Interviewer: A loop methionine on our target, a Staphylococcus S-adenosylmethionine-dependent methyltransferase, pairs its backbone directly with that of a nanobody.

The target sequence: MEESVFQHIAHRYDNDPQIHLTGKIAGEMEARMSIPHRLLDYGCGTGLVGLRFADEADHIIFADAENEMLKIVQQKIKDLDLKHAETLHLNVVEDTLPTIQVDTIIMSLVMLHVPDTQTLLKQLFKLLEPGGQILIADFNHNENVSHPLIHSGFTQEEVKAQLEEAGFTDPAIHTFYQGEKIFMNQDASLFLAKANKS

The starting nanobody: EVQLVESGGGVVQPGGSLRLSCAASGFIFRLFILYWYRQAAGIERELIAAINGQGDTFYVDSVKGRFTISRDNSENTMYLQMNSLRAEDTGLYYCATVAEGLVAFMELYWGQGTLVTVSS

Backbone model:
């Protein structure tokens, strides 16, 4: 295959700060995750977090609303010869939900981009089979961050409340990482939330 | 290499109109959030409008209803249509951008700016 425009551009989205942060996120998710069988990486981007679970899960679905991201992930799947991975164009807030069922959903740095996070969580709950788990990593609320098109992080109380309202049980949320200039050039911290579907 | 080149600035009378363009190269255009900033003399550069890859827009109150941000993904170009211009709109107008998935992590890429002068 010719060196594609997508391979050249993937490097620009997989920059050093992103690689470091996704490594911290994937490590914390791995430490808290029950054994996955069918894993959905929702809002997967270029697949940095979800690919870390390629050897652990029986099947991986990389979902994103942007086809250009999925083309990058498709190339990575091919290059790594992953037989048990697929991509899916999906925006659960706007699309008709697919008939898939998964036991594990991961969502890394996605909620900050979604205006209606309550609907996001309610729709993801429907894709999760009974006994399944969701793991969410995102920024704690930061009063020094302001952007017109993204959230300024989330309080752990509101994340817990939204998970419960969506139907998830046993939400456990904790801060796992503090970094310098990691959120709109502000020092910030990340939470991991884990919850179940009974 | 990310490059942004603004054009369309000039001198206009109050009440007039201008259309600014920002030509972009070196990245997958539709995956990036695009911004217009302006800087009046002696004042910090301020955000005035933004548009993401899905077409969601933001405007500050002082330009809402008068300015329209848009993007043409086939031409890799963002526009700012400025109507009903006022003296306080005078300034250097910059386009800026960042990959949407990296907005939390990276500083913006900037153009060089185009000057708009609204003189009575």
């Amino acid at each position: 295959m010719e060196e594609s425009v997508f391979q050249h551009i993937a490097h620009r989205y997989d920059n050093d700060p992103q690689i470091h942060l996704t490594g911290k996120i994937a490590g914390e998710m791995e430490a808290r995750m029950s054994i996955p069988h069918r894993l959905l990486d929702y809002g997967c981007g270029t697949g940095l977090v979800g690919l870390r679970f390629a050897d652990e899960a029986d099947h991986i679905i990389f979902a994103d609303a942007e086809n250009e991201m999925l083309k990058i992930v498709q190339q990575k799947i091919k290059d790594l010869d992953l037989k048990h991975a697929e991509t899916l164009h999906l925006n659960v807030v706007e699309d008709t939900l697919p008939t898939i069922q998964v036991d594990t959903i991961i969502m890394s740095l996605v909620m900050l981009h979604v205006p209606d996070t309550q609907t996001l969580l309610k729709q993801l709950f429907k894709l999760l089979e009974p006994g399944g788990q969701i793991l969410i990593a995102d920024f704690n609320h930061n009063e020094n961050v302001s952007h017109p098109l993204i959230h300024s992080g989330f309080t752990q109380e509101e994340v817990k409340a939204q998970l419960e309202e969506a139907g998830f049980t046993d939400p456990a949320i904790h801060t796992f990482y503090q970094g310098e200039k990691i959120f709109m050039n502000q020092d910030a911290s990340l939470f991991l939330a884990k919850a179940n579907k009974s | 290499e990310v490059q942004l080149v603004e054009s369309g600035g000039g001198v206009v009378q109050p009440g007039g109109s201008l259309r600014l363009s920002c030509a972009a190269s070196g990245f997958i255009f539709r995956l990036f959030i695009l911004y217009w900033y302006r800087q009046a003399a002696g004042i910090e550069r301020e955000l005035i409008a933004a548009i993401n890859g899905q077409g969601d827009t933001f405007y500050v109150d002082s330009v809402k209803g008068r300015f329209t941000i848009s993007r043409d993904n086939s031409e890799n170009t963002m526009y700012l249509q400025m109507n009903s211009l006022r003296a306080e709109d005078t300034g250097l107008y910059y386009c800026a951008t960042v990959a949407e998935g990296l907005v939390a992590f990276m500083e913006l890429y900037w153009g060089q700016g185009t000057l708009v002068t609204v003189s009575s």

How does this binder sit?

Designer: That methionine is the target's Met184, which hydrogen-bonds to the binder's CDR3 loop beside target Phe139 and Phe183. CDR1 reaches the target's acidic Glu66 and Glu68, and CDR2 meets its loop around Pro148. None of these binders has been made or tested, so all structures and outcomes are computed.

Interviewer: What does Gly53Thr do in the binder's CDR2?

Designer: Predicted binding is improved, and this mutant becomes the baseline. Glycine has no steady partner, whereas threonine hydrogen-bonds to target Glu66, a natural match for a hydroxyl group. Binder Gln54 also gains a hydrogen bond to Glu66, and binder Ala50 settles against target Leu149.

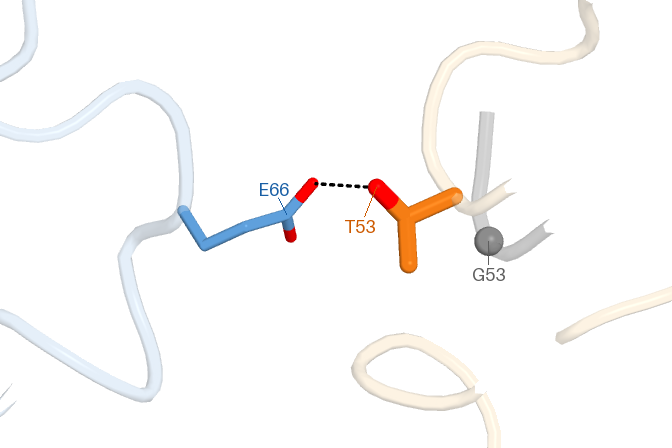
Gly53Thr beside target Glu66, with the old side chain in gray, the new one in orange and the target in blue. Dashes in these pictures mark polar contacts in a single prediction; the discussion ignores those that don't recur across predictions.

Interviewer: And Gly26Ile+Arg30Ala in CDR1?

Designer: Predicted affinity decreases sharply, with no reliable bound arrangement. In the baseline, Gly26 grazes target Ile9, while Arg30 forms a salt bridge with target Glu66 and rests against Glu68. The pair adds bulk at one position and removes a charge at the other, and neither mutation can be blamed alone.

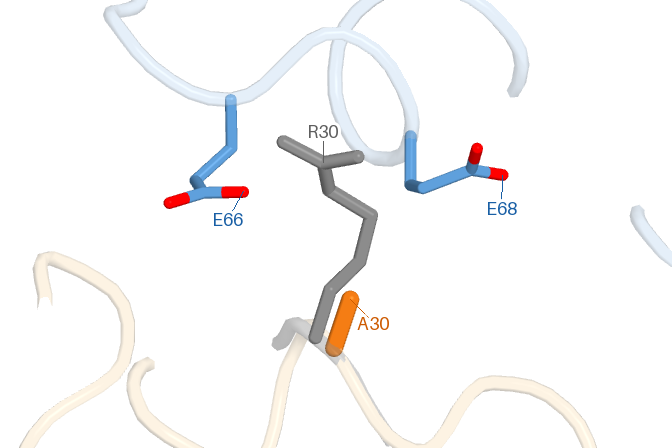
Arg30Ala with target Glu66 and Glu68.

Interviewer: What about Asn52Glu in CDR2?

Designer: Predicted binding is greatly reduced, and the binder cannot be placed with confidence. Asn52 only brushes target Leu149, so lost contact explains little. A new negative charge near target Glu66 may be repelled.

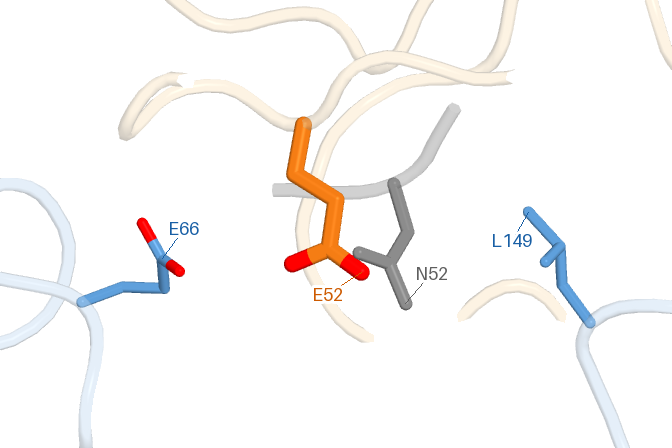
Asn52Glu with target Glu66 and Leu149.

Interviewer: How does Ala104Pro fare in CDR3?

Designer: There is a large decrease in predicted affinity, and no convincing complex. Ala104 lies against target Phe139 and Phe183 and makes the backbone hydrogen bond with Met184. Proline lacks an amide hydrogen and restricts the backbone, which probably disrupts that pairing.

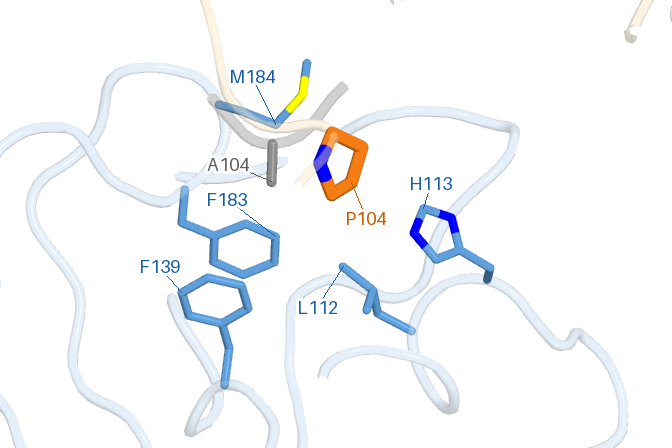
Ala104Pro among target Phe139, Phe183 and Met184.

Interviewer: What happens with Gln54Glu in CDR2?

Designer: Predicted binding is strongly reduced, leaving the binder's position uncertain. The Gln54 amide can donate a hydrogen bond to target Glu66. Glutamate has nearly the same shape but cannot donate when charged, and likely repels that partner.

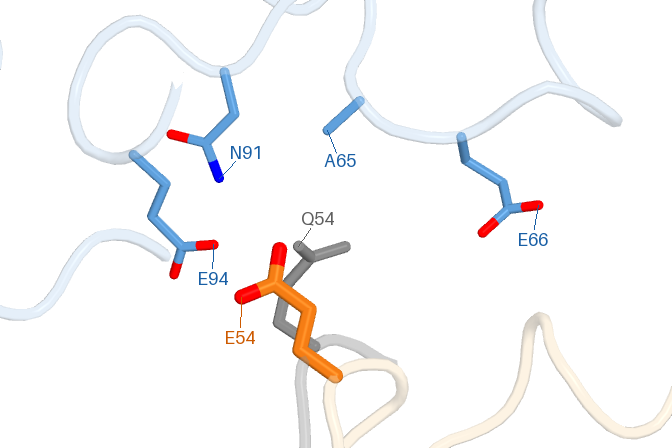
Gln54Glu near target Ala65, Glu66, Asn91 and Glu94.

Interviewer: And Asp56Arg, in the same loop?

Designer: Predicted affinity increases, so Arg56 joins Thr53 in the baseline. Aspartate scarcely reaches target Pro115 and Leu149, while the longer arginine lies against both and hydrogen-bonds to the Leu149 backbone. Elsewhere, binder Ile28 and Phe32 engage target Tyr13, and binder Val2 meets target Arg12, although binder Phe105 leaves target Leu21 and Leu109.

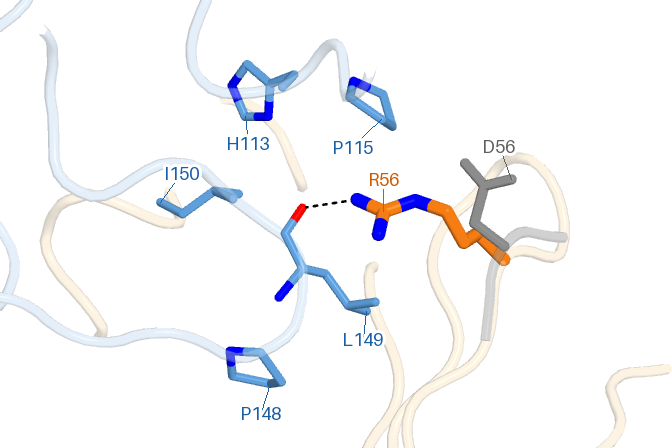
Asp56Arg with target Pro115, Pro148 and Leu149.

Interviewer: What does Ile28Met do in CDR1?

Designer: It reduces predicted binding. Methionine keeps target Glu68 and reaches Val5, Phe6 and Ile9, but gives up isoleucine's packing and backbone hydrogen bond with target Tyr13. Among other shifts, binder Phe32 loses Tyr13 too, suggesting that this ring matters more than the new hydrophobic contacts.

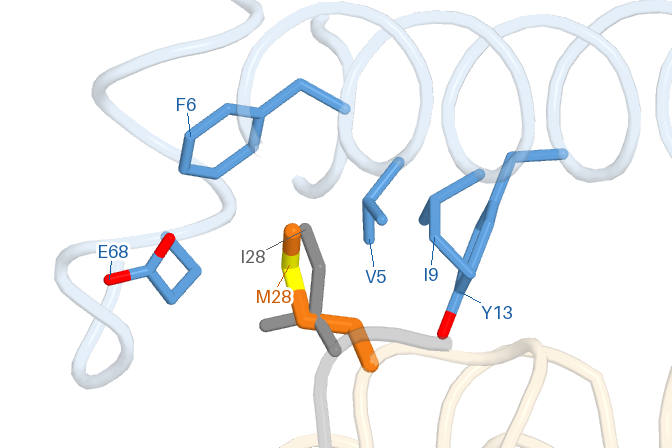
Ile28Met among target Val5, Phe6, Ile9, Tyr13 and Glu68.

Interviewer: How about Val103Met in CDR3?

Designer: Predicted affinity decreases steeply, and no dependable structure emerges. Valine nestles against target His147 and Ile150. The longer, more flexible methionine may not fit that space, although it too is hydrophobic.

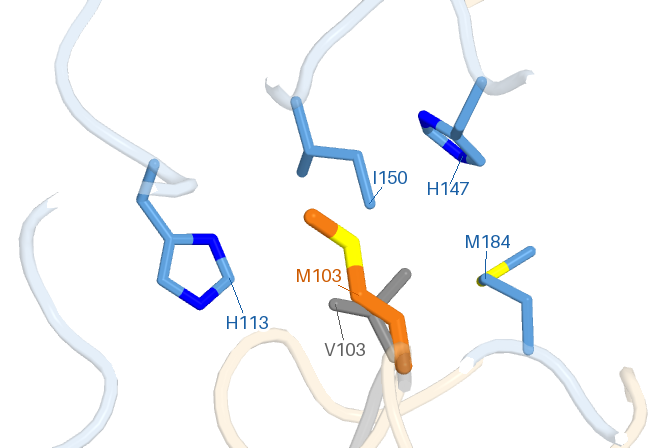
Val103Met with target His113, His147, Ile150 and Met184.

Interviewer: Back in CDR2, what of Thr53His?

Designer: Predicted binding is much reduced, without a clear docking position. Threonine hydrogen-bonds to target Glu66. Histidine can also donate a hydrogen bond, but its ring may be too bulky or point the donor elsewhere.

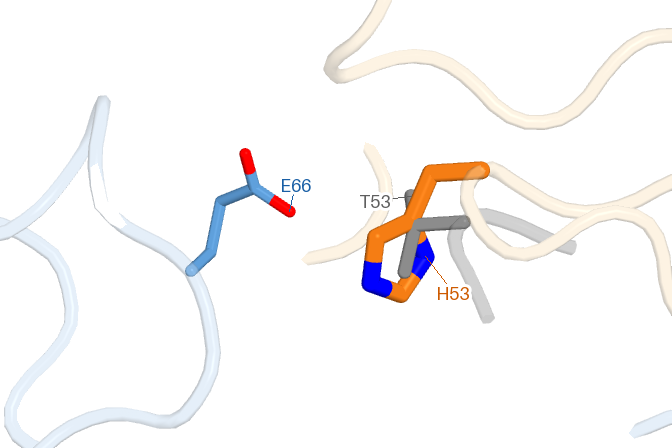
Thr53His beside target Glu66.

Interviewer: And Ala104Leu in CDR3?

Designer: Predicted affinity decreases. Leucine retains target Phe139, Phe183 and the Met184 backbone bond, and adds target Leu112. However, neighboring binder Phe105 loses target Ile182, so accommodating leucine's shape may nudge the loop.

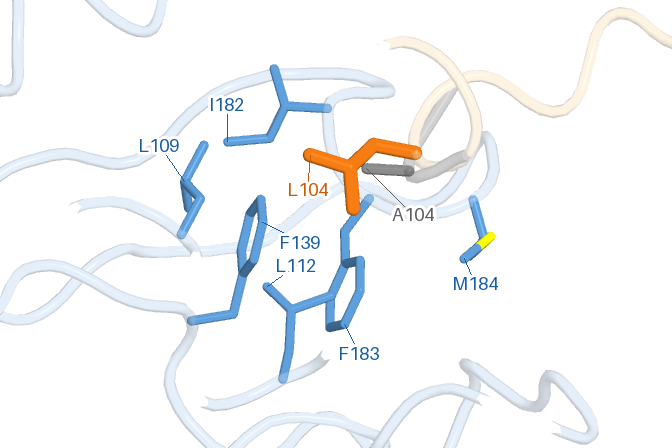
Ala104Leu among target Leu112, Phe139, Ile182, Phe183 and Met184.

Interviewer: What follows from Arg56Trp in CDR2?

Designer: Predicted binding is reduced. Tryptophan still touches target Pro115 but loses both the packing and the hydrogen bond at Leu149. Binder Gln54 also loses its bond to target Glu66. A rigid ring seems a poor substitute for arginine's flexible reach.

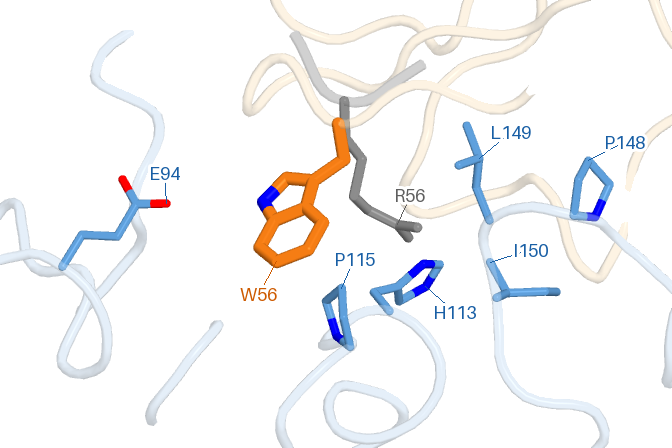
Arg56Trp near target Pro115, Pro148 and Leu149.

Interviewer: And Arg56Lys?

Designer: This mutant also shows decreased predicted affinity, so arginine stays. Lysine keeps target Pro115 but not Leu149, and binder Ile28 comes away from target Tyr13. Positive charge alone appears insufficient, and arginine's broad guanidinium group probably reaches the Leu149 backbone better.

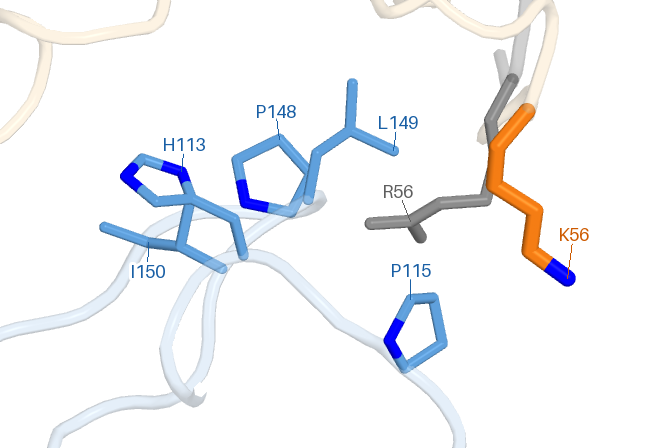
Arg56Lys near target Pro115, Pro148 and Leu149.

Interviewer: What does Ala104Ile do in CDR3?

Designer: It improves predicted binding and enters the baseline. Its partners are the same as alanine's: target Phe139, Phe183 and the Met184 backbone. The contacts therefore do not explain the gain. Isoleucine branches closer to the backbone than leucine, and may fill this hydrophobic space without disturbing its neighbors.

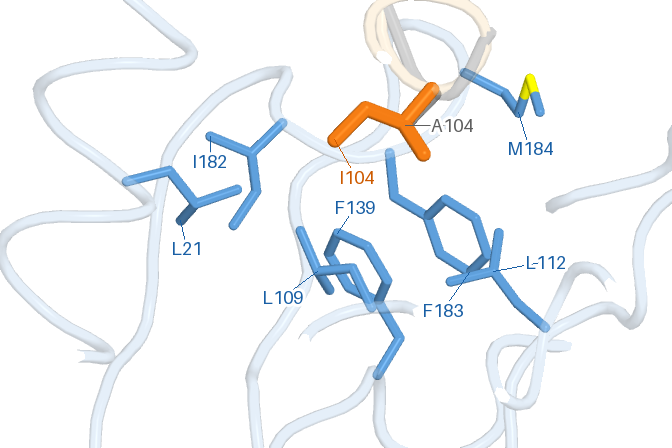
Ala104Ile among target Leu112, Phe139, Phe183 and Met184.

Interviewer: And next door, Val103Ser?

Designer: Predicted binding is severely reduced, with no trustworthy placement of the binder. Small, polar serine probably cannot replace valine's packing against target His147 and Ile150. Taken with the methionine mutant, this suggests that both shape and hydrophobicity matter here.

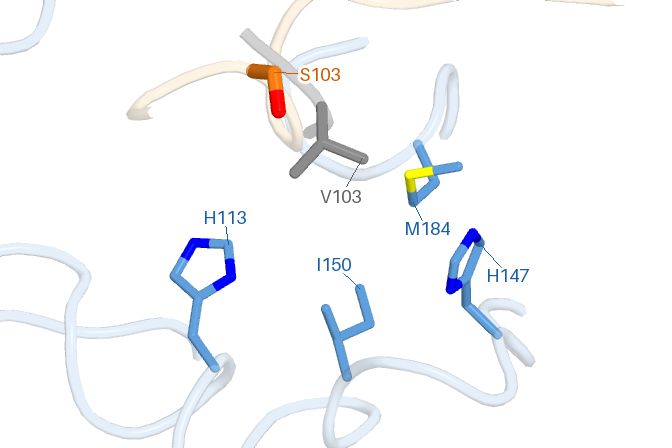
Val103Ser with target His147 and Ile150.

Interviewer: How does Arg30Ser+Phe58Tyr fare, across CDR1 and CDR2?

Designer: Predicted affinity increases, and both mutations pass into the baseline. Ser30 gives up the salt bridge and only skims target Glu66 and Glu68, while Tyr58 covers target Pro148 and Leu149 as phenylalanine does. These contacts do not account for the gain, and neither mutation can take sole credit. The salt bridge is evidently dispensable in this setting.

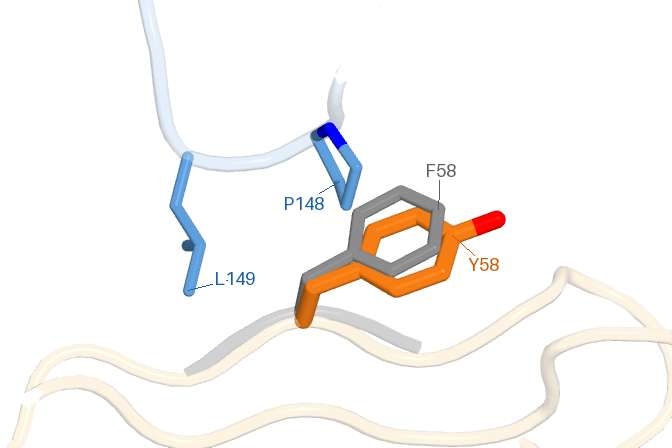
Phe58Tyr beside target Pro148 and Leu149.

Interviewer: What about Leu102His in CDR3?

Designer: Predicted binding is reduced. Leucine fits against target Tyr13, Asn15 and Gln18. Histidine keeps Tyr13 and hydrogen-bonds to its backbone but loses the others, and binder Gly101 loses its backbone hydrogen bond to Gln18. The new bond apparently does not repay those losses.

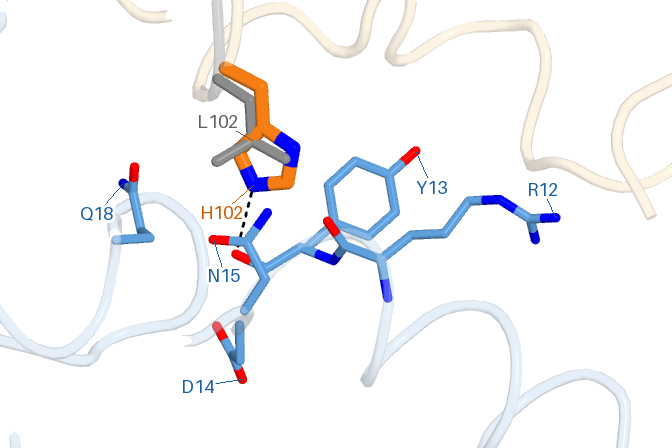
Leu102His with target Tyr13, Asn15 and Gln18.

Interviewer: Which design is best overall?

Designer: It is Arg30Ser+Gly53Thr+Asp56Arg+Phe58Tyr+Ala104Ile. Its predicted binding is greatly improved over the start, and its interface is modelled with confidence.

Its sequence: EVQLVESGGGVVQPGGSLRLSCAASGFIFSLFILYWYRQAAGIERELIAAINTQGRTYYVDSVKGRFTISRDNSENTMYLQMNSLRAEDTGLYYCATVAEGLVIFMELYWGQGTLVTVSS

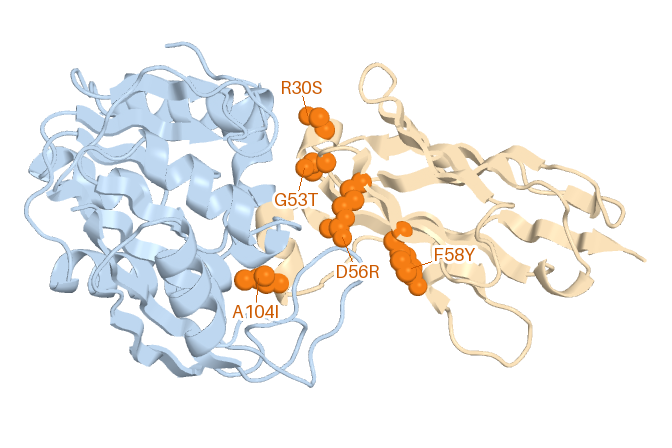
The whole final complex, with the target pale blue, the binder pale orange and side chains that differ from the start as orange spheres.

Interviewer: So what does this target want from a binder?

Designer: The predictions favor a closely fitted, hydrophobic CDR3. That means Leu102 against target Tyr13 and Gln18, compact Val103 against target His147 and Ile150, and Ile104 against target Phe139 and Phe183, with its backbone free to pair with Met184.

In CDR2, they favor the neutral hydrogen-bond donors Thr53 and Gln54 facing target Glu66, Arg56 reaching the backbone of target Leu149, and an aromatic ring retained at position 58 over target Pro148. In CDR1, they favor keeping Ile28 and Phe32 against target Tyr13, while position 30 need not be charged.

On the binder, they disfavor acidic residues at 52, 54 and 56, histidine at 53 or 102, methionine at 28 or 103, serine at 103, tryptophan at 56 and proline at 104. Even close relatives differ, since lysine does not stand in for Arg56, nor leucine for Ile104.